# Pairing a minibinder with an FMN reductase-like domain

How can a small protein grip a surface crowded with charged side chains? Such groups are comfortable in water, and covering them costs energy unless they find new partners. That was the problem posed by a strand and its flanking helices on an NADPH-dependent FMN reductase-like domain-containing protein from Chloroflexota. All structures and binding outcomes here were computed, with no affinity measurements behind them.

Target sequence: MSDRLKVLAISGSVRESSFNTALLKAASELTGSEFEFEFYDGIAQLPIFSQELEGTNRPKQATDLDEVIRATDAVLISTPEYNGSLPGGLKNLLDWGSRPYANGPFAGKPVAVISTSTGRYGGARAVEATSDILRHIGASVLNDRLTVASAQSKIDSEGVLRDDITKRSLAHIVERLRDLAKFGVAA

Starting minibinder: MKAIIKDNKLIVKDDDGNVIPLPGGYFLIVDEDGELYVDVSKDIDDLDEEDQEVKVTWEDDLDD

The two are predicted to dock like this:
């Protein structure tokens, strides 16, 4: 593994200006030169998964997703909570990322899942559901999970994270993800 | 119970100073007021509701 940890940042929101996207941007700014963040921006253009689209009919967007996940050392997912669960777009991304069966790009991939929301619970159910799916498809999911309540009081109108405890907690999660990726454990 | 982040690790100790393992995983929670907690309820049975989340302190903030 190189000196810099390559982290693929995925927002579960199809909206560009979401609080969860802002958390990912904050993570990339809070961490030092030992990290290199790449942001995935294809979630809204990813066709709905269908088994008949596997193989030779595979959409370019699915191939691009596969390639970018395989090229990274770790994945950081920040997702909103819709209806007590993860968004449909994120589920679709995970469906594609589970292919080919038993050998998808998430197999063995270190992944951390976080969430924020405007409510009191910070997206906890979405974190649990996303983590469960990732474990099912073989990802190495970080045990440390983070939720951030009342995003509107912590992230300003320009999308900048202002809350110091959230900043420290976010940096902690990214550092724990690095330990998982480098050592196979985040002890 | 106390919860401390030290050397990039979360450590939870009981009132006697024994480390409490959290093998089921744990949630770090930044609440509405910006305070950090860890949910220990998956690993410790029979806790009152008020004891299920333990305030987390950073070791750097304990230098008195």
């Amino acid at each position: 593994m190189s000196d810099r940890l390559k982290v693929l940042a995925i927002s579960g929101s199809v909206r560009e200006s979401s609080f969860n996207t802002a958390l990912l941007k904050a993570a990339s700014e809070l961490t030092g030169s030992e990290f290199e963040f790449e942001f995935y921006d294809g979630i809204a253009q990813l066709p709905i998964f269908s088994q008949e689209l596997e193989g030779t009919n595979r959409p370019k967007q699915a191939t691009d997703l596969d390639e970018v996940i395989r090229a990274t050392d770790a994945v950081l997912i920040s997702t909103p909570e819709y209806n007590g669960s993860l968004p449909g777009g994120l589920k679709n991304l995970l469906d594609w990322g589970s292919r080919p069966y038993a050998n998808g790009p998430f197999a063995g991939k270190p992944v951390a899942v976080i969430s924020t929301s405007t409510g009191r619970y910070g997206g906890a159910r979405a974190v649990e559901a996303t983590s469960d799916i990732l474990r099912h498809i073989g990802a190495s999911v970080l045990n440390d999970r983070l939720t951030v309540a009342s995003a509107q009081s912590k992230i300003d109108s320009e999308g900048v994270l202002r809350d110091d405890i959230t900043k420290r907690s976010l940096a902690h999660i990214v550092e724990r993800l690095r330990d998982l990726a480098k050592f196979g454990v985040a002890a | 119970m106390k919860a401390i982040i030290k050397d990039n690790k979360l450590i939870v100790k009981d009132d006697d100073g024994n480390v409490i393992p959290l093998p089921g995983g744990y949630f770090l929670i930044v609440d509405e007021d910006g305070e950090l907690y860890v949910d220990v309820s998956k690993d410790i049975d029979d806790l009152d509701e008020e004891d299920q989340e333990v305030k987390v302190t950073w070791e750097d903030d304990l230098d008195d």

The binder had 64 residues, so every residue numbered above 100 belongs to the target. Each trial made replacements in the binder and was compared with the reference, the best design up to that point.

## The helix face and the paired strands

In trial 1, Ile5→Asn had a strongly negative predicted effect. Ile5, in the binder's first strand, had rested against the target's His172, and with asparagine no reliable complex emerged. A polar amide was probably a poor substitute for a hydrocarbon against that ring.

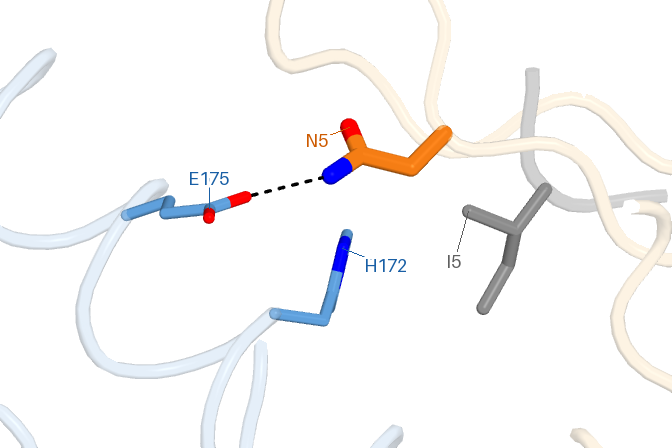
Ile5→Asn near target His172 and Glu175, with the old side chain gray, the new one orange and target residues blue. Throughout, dashed lines are the polar contacts of just the one model drawn; the discussion ignores those that don't recur across predictions.

Phe27→Ala, in trial 2, also ranked far lower. From the binder's third strand, the ring had covered Ala124, Val127, Glu128, Arg145 and Thr147. The variant could not be placed with confidence, suggesting that a methyl group left too much of this patch unfilled.

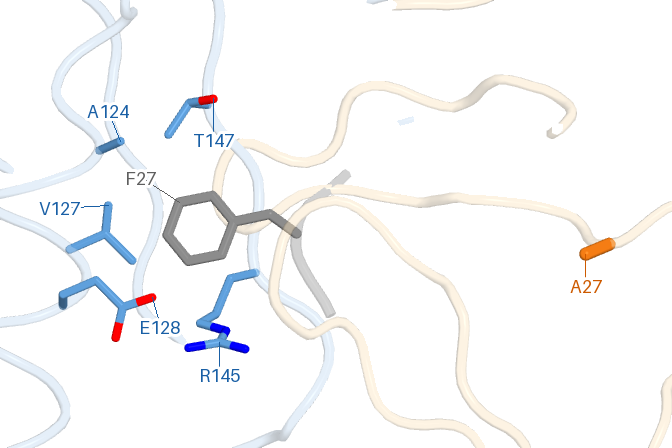
Phe27→Ala, laid onto the earlier design's pose, with target Ala124, Val127, Glu128, Arg145 and Thr147.

With Tyr26→Phe in trial 3, predicted affinity increased. Tyrosine had packed against Asp144 while its backbone paired with Arg145. Phenylalanine kept both interactions and added packing and backbone pairing with Asn143. Losing the hydroxyl apparently let this end of the strand settle closer, and the variant became the reference.

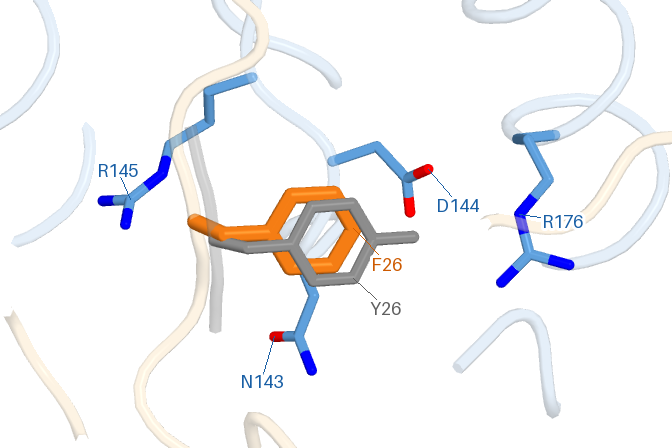
Tyr26→Phe beside target Asn143, Asp144, Arg145 and Arg176.

Trial 4 combined Leu28→Tyr with Glu32→Asp and gave a poorer predicted binder. Tyr28 kept leucine's backbone pairing, packed against Asp144, Arg145, Leu146, His172 and Ile173, and hydrogen-bonded to His172. Position 32, in a loop, traded contact with Arg120 for a hydrogen bond to Ser150. However, Phe26 lost its packing and the binder's Lys42 lost its salt bridge to Glu128, which may have outweighed the gains.

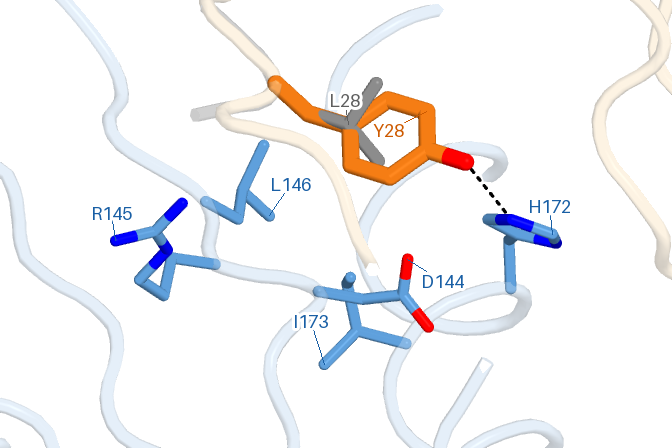
Leu28→Tyr among target Asp144, Arg145, Leu146, His172 and Ile173.

Pro23→Asp and Phe27→Ile, in trial 5, ranked higher, and both were carried forward. Loop position 23 only grazed Asn143 before and after. Ile27 retained the ring's partners except Ala124, and Phe26 gained a further backbone hydrogen bond to Arg145. Isoleucine's branched shape suits strands, though the credit could not be divided between the replacements.

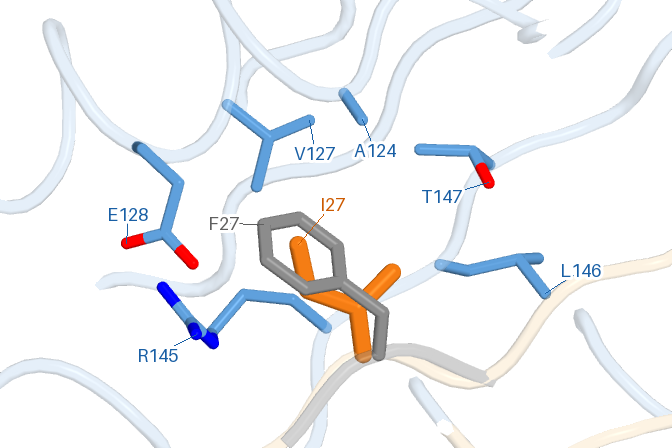
Phe27→Ile with target Ala124, Val127, Glu128, Arg145, Leu146 and Thr147.

## The surface between Leu146 and His172

Leu28→Phe alone, in trial 6, left predicted affinity essentially unchanged. The ring added packing against Asp144, Leu146 and His172 while preserving the backbone bonds to Arg145 and Thr147. There was evidently room for it, but the reference kept leucine.

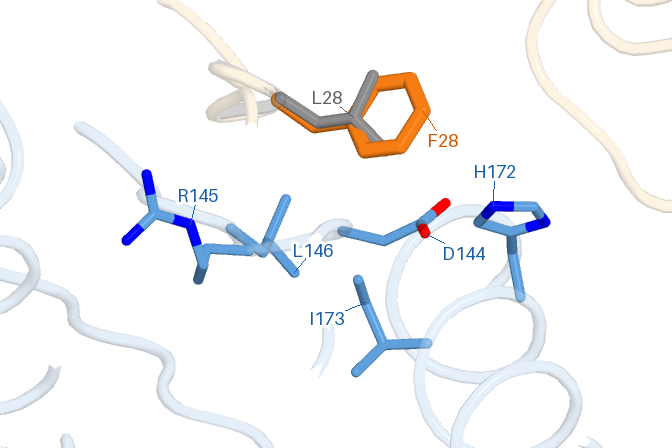
Leu28→Phe with target Asp144, Arg145, Leu146, His172 and Ile173.

Trial 7 paired Leu28→Phe with Glu53→Lys and ranked about level with the reference. Phe28 packed as before, and position 53, in the fifth strand, had no lasting target contact with either charge. The binder's Ile44 and Asp48 reached Arg125 and Tyr121, respectively, but the Lys42 salt bridge disappeared.

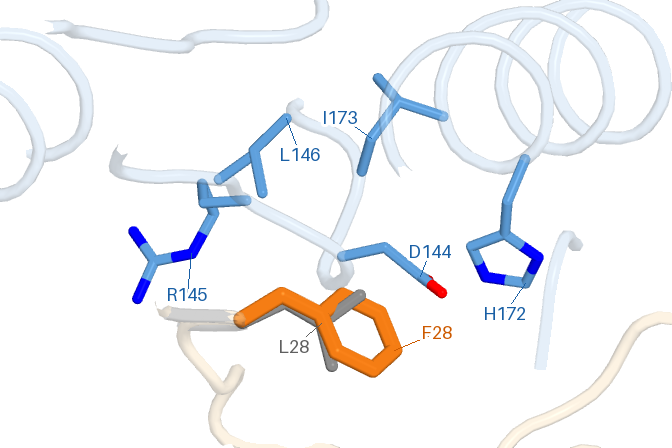
Leu28→Phe, from the variant carrying Lys53, with target Asp144, Arg145, Leu146, His172 and Ile173.

For Leu28→Phe with Gln52→Asn, in trial 8, the predicted effect was again neutral. Neither amide at loop position 52 engaged the target. Ile44 gained packing on Arg125 and Glu128, while Ile27 left Val127 and the Lys42 salt bridge was lost, perhaps an even exchange.

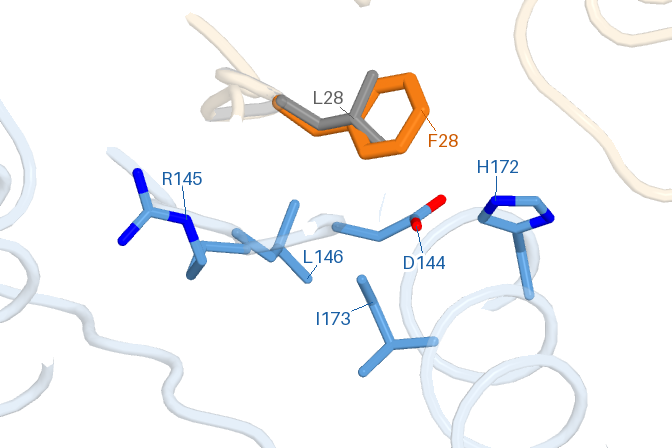
Leu28→Phe, from the variant carrying Asn52, with target Asp144, Arg145, Leu146, His172 and Ile173.

## The strand's ends and the surrounding loops

In trial 9, Phe26→Tyr with Glu32→Gln was predicted to bind much more weakly. Tyr26 gained a hydrogen bond to Asp144 but lost its backbone pairing with Arg145, and Ile27 slipped off Val127 and Thr147. Position 32 remained peripheral. The direction agreed with trial 3, although tyrosine could not be assigned the whole loss.

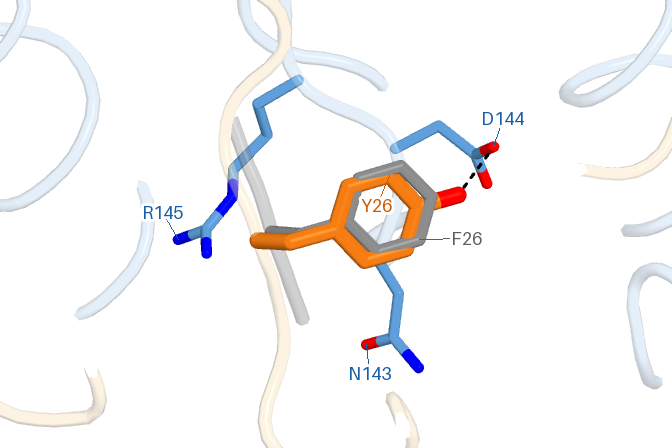
Phe26→Tyr beside target Asn143, Asp144 and Arg145.

Leu22→Lys, Ile27→Met and Leu28→Tyr lowered predicted affinity in trial 10. Leu22 had only brushed Asn143, whereas lysine formed a salt bridge with Asp144 but also approached the positive Arg176. Met27 added contact with Ala124, and Tyr28 again hydrogen-bonded to His172. As in trial 4, Phe26 lost its packing, hinting that Tyr28 competed with it.

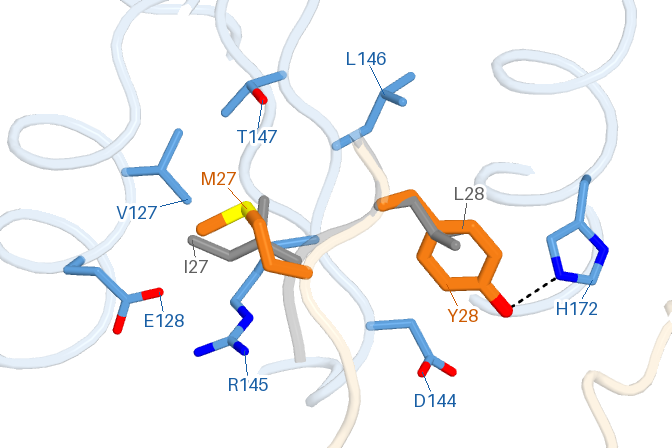
Leu28→Tyr and Ile27→Met with target Val127, Glu128, Asp144, Arg145, Leu146, Thr147 and His172.

Trial 11 brought Leu22→Glu, Phe26→Leu and Leu36→Arg, and ranked far lower. No dependable pose remained. The replacements removed the ring covering Asn143 and Asp144, introduced an acid nearby, and charged a fourth-strand position that had lightly touched Ile165 and Ser169. Any of these could have contributed.

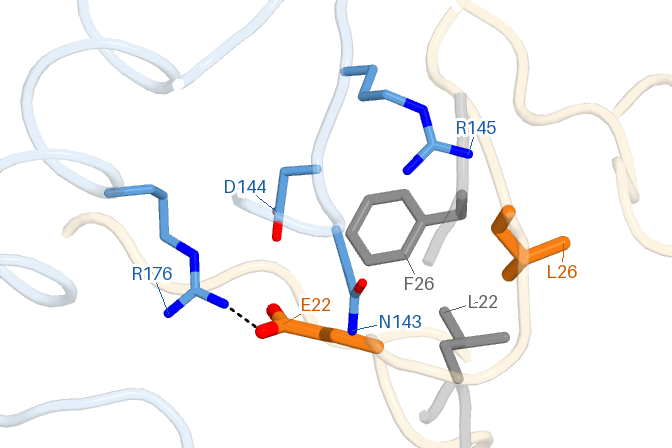
Phe26→Leu and Leu22→Glu near target Asn143, Asp144, Arg145 and Arg176.

The predicted effect of Lys9→Leu, Phe26→Tyr and Lys42→Tyr, in trial 12, was negative. Position 9 stayed marginal near His172 and Arg176. Tyr26 hydrogen-bonded to Asp144 but no longer packed on Asn143, and Tyr42 gave up lysine's salt bridge to Glu128 without finding another partner. The new hydrogen bond apparently failed to compensate.

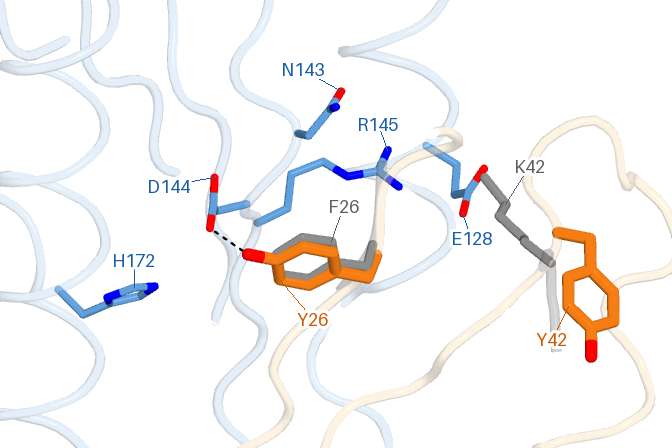
Phe26→Tyr and Lys42→Tyr with target Glu128, Asn143, Asp144, Arg145 and His172.

In trial 13, Ile5→Val, Gly25→Gln and Lys42→Tyr made a poorer predicted binder. Gln25 reached Arg135 and Arg145 with hydrogen bonds and packing, where glycine had made little contact. But the shorter Val5 scarcely reached His172, and Tyr42 lay against Glu128 without a complementary charge. Either loss might have outweighed glutamine's contribution.

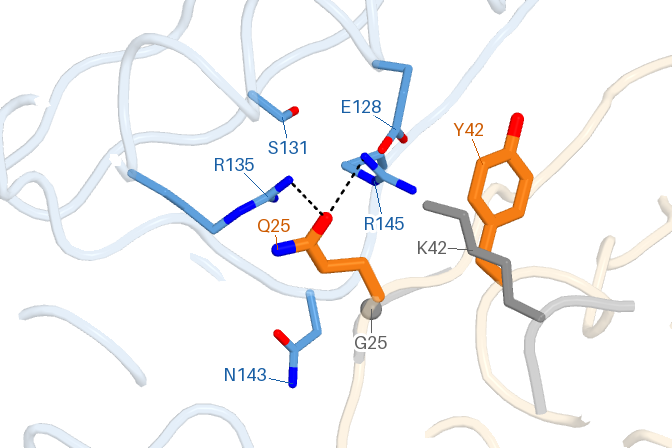
Gly25→Gln and Lys42→Tyr with target Glu128, Ser131, Arg135, Asn143 and Arg145.

Predicted affinity fell sharply with Glu32→Asn, Lys42→Arg and Trp58→Gly in trial 14. Asn32 gained contacts with Arg120 and Ser150, but Arg42 failed to preserve the salt bridge. Glycine abandoned tryptophan's packing on Arg168, Ser169 and His172, and the binder's Asp61 lost its salt bridge to Arg168. Uncovering that helix seemed the likeliest cause, though it was not tested alone.

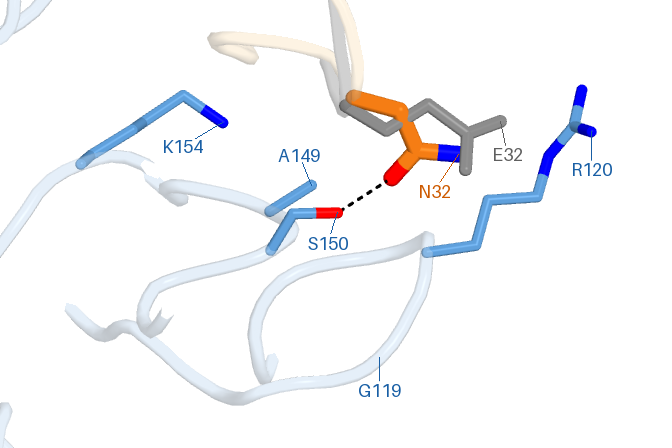
Glu32→Asn with target Gly119, Arg120, Ala149, Ser150 and Lys154.

## The flanking helices and the central strand

Trial 15 combined Leu28→Phe, Asp39→Phe and Glu53→Lys, and was predicted to bind more tightly. It became the reference. Phe28 made its familiar contacts, Lys53 grazed Tyr121, and Ile44 packed on Ala124, Arg125 and Glu128 as Ile27 withdrew from Val127 and Glu128. Only Asp39→Phe distinguished this design from the neutral trial 7. Yet neither residue at this fourth-strand position held a target contact, so the benefit was presumably indirect, perhaps through the binder's own fold.

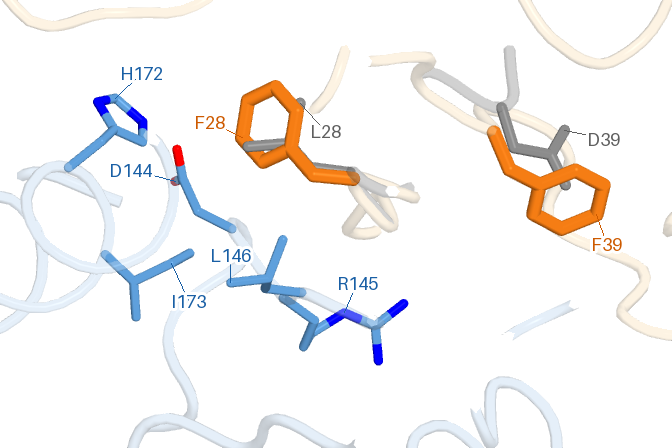
Leu28→Phe and Asp39→Phe, shown with target Asp144, Arg145, Leu146, His172 and Ile173.

Phe26→Glu, in trial 16, ranked far lower. A backbone hydrogen bond to Arg145 survived, but the strand pairing at this position and the packing on Asn143 and Asp144 were gone. A carboxylate was probably unwelcome beside the target's Asp144.

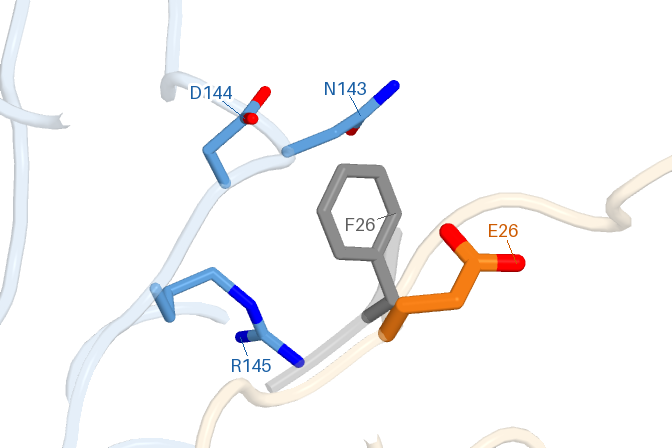
Phe26→Glu beside target Asn143, Asp144 and Arg145.

In trial 17, Leu36→Gln with Asp45→Glu had a large negative predicted effect. Leu36 had skimmed Ile165 and Ser169, and Asp45, in a loop, had formed a salt bridge with Arg125. The variant yielded no trustworthy pose. Glutamate preserved the charge, so suspicion fell on losing leucine, as in trial 11, but neither trial isolated it.

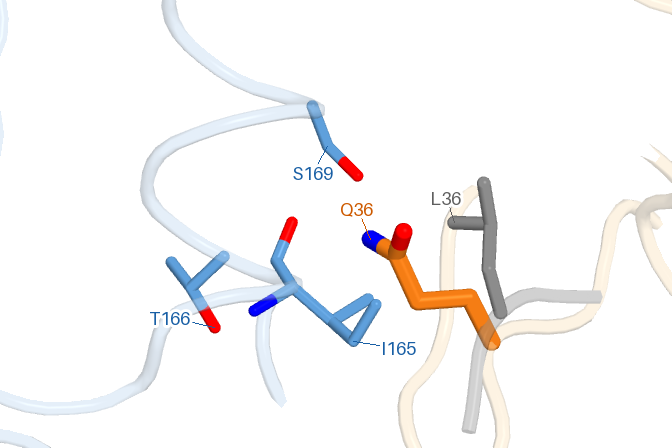
Leu36→Gln, laid onto the earlier design's pose, near target Ile165, Thr166 and Ser169.

Ala3→Gly, Asp23→Asn and Phe28→Leu, in trial 18, barely changed predicted affinity, and the reference stayed. Position 3 remained away from the target, and position 23 lost only a glancing contact with Asn143. Leu28 kept the backbone pairing and touched Leu146, but not Asp144 or His172. As in trial 6, the two side chains seemed interchangeable.

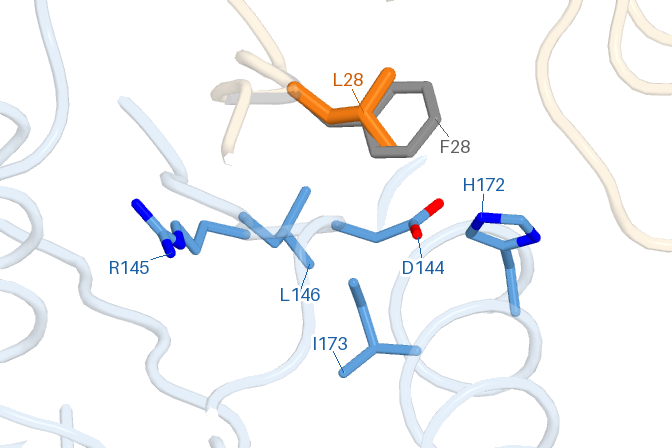
Phe28→Leu with target Asp144, Arg145, Leu146, His172 and Ile173.

## The interface as a whole

The best design came from trial 15 and carried Pro23→Asp, Tyr26→Phe, Phe27→Ile, Leu28→Phe, Asp39→Phe and Glu53→Lys. It ranked far above the start, with a confidently predicted interface.

Final minibinder: MKAIIKDNKLIVKDDDGNVIPLDGGFIFIVDEDGELYVFVSKDIDDLDEEDQKVKVTWEDDLDD

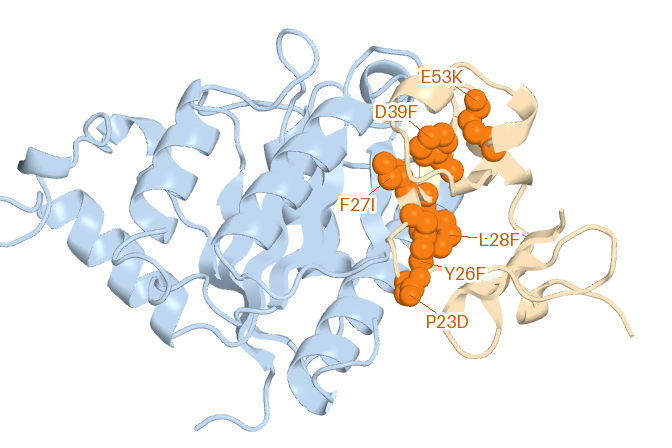
The final complex, with the target pale blue, the binder pale orange and side chains that differ from the start as orange spheres.

The predictions favored a binder that paired with the target's strand from Asn143 to Ala149, using the backbone of positions 26, 28 and 30, and laid nonpolar side chains on either side. They preferred phenylalanine at 26 over tyrosine or glutamate. Position 27 needed hydrophobic bulk, such as isoleucine or phenylalanine, and 28 accepted leucine or phenylalanine. Val30 covered Val148, Lys154 and Ile165.

On one flank, the models favored keeping Ile5 and Trp58 against the His172 helix, with Asn8 hydrogen-bonding to that histidine. On the other, Ile44 and Leu47 covered the region around Ala124. Acidic binder residues met the surrounding arginines: Asp45 with Arg125, Glu50 with Arg120, and Asp61 with Arg168. Phe39, and more tentatively Leu36, appeared worth keeping despite little or no direct contact.

The predictions argued against a polar amide at 5, alanine at 27 and an acid at 26. Tyrosine at 28 or 42 appeared only in combinations that ranked lower, and new side-chain hydrogen bonds repeatedly failed to rescue designs that had lost packing or strand pairing.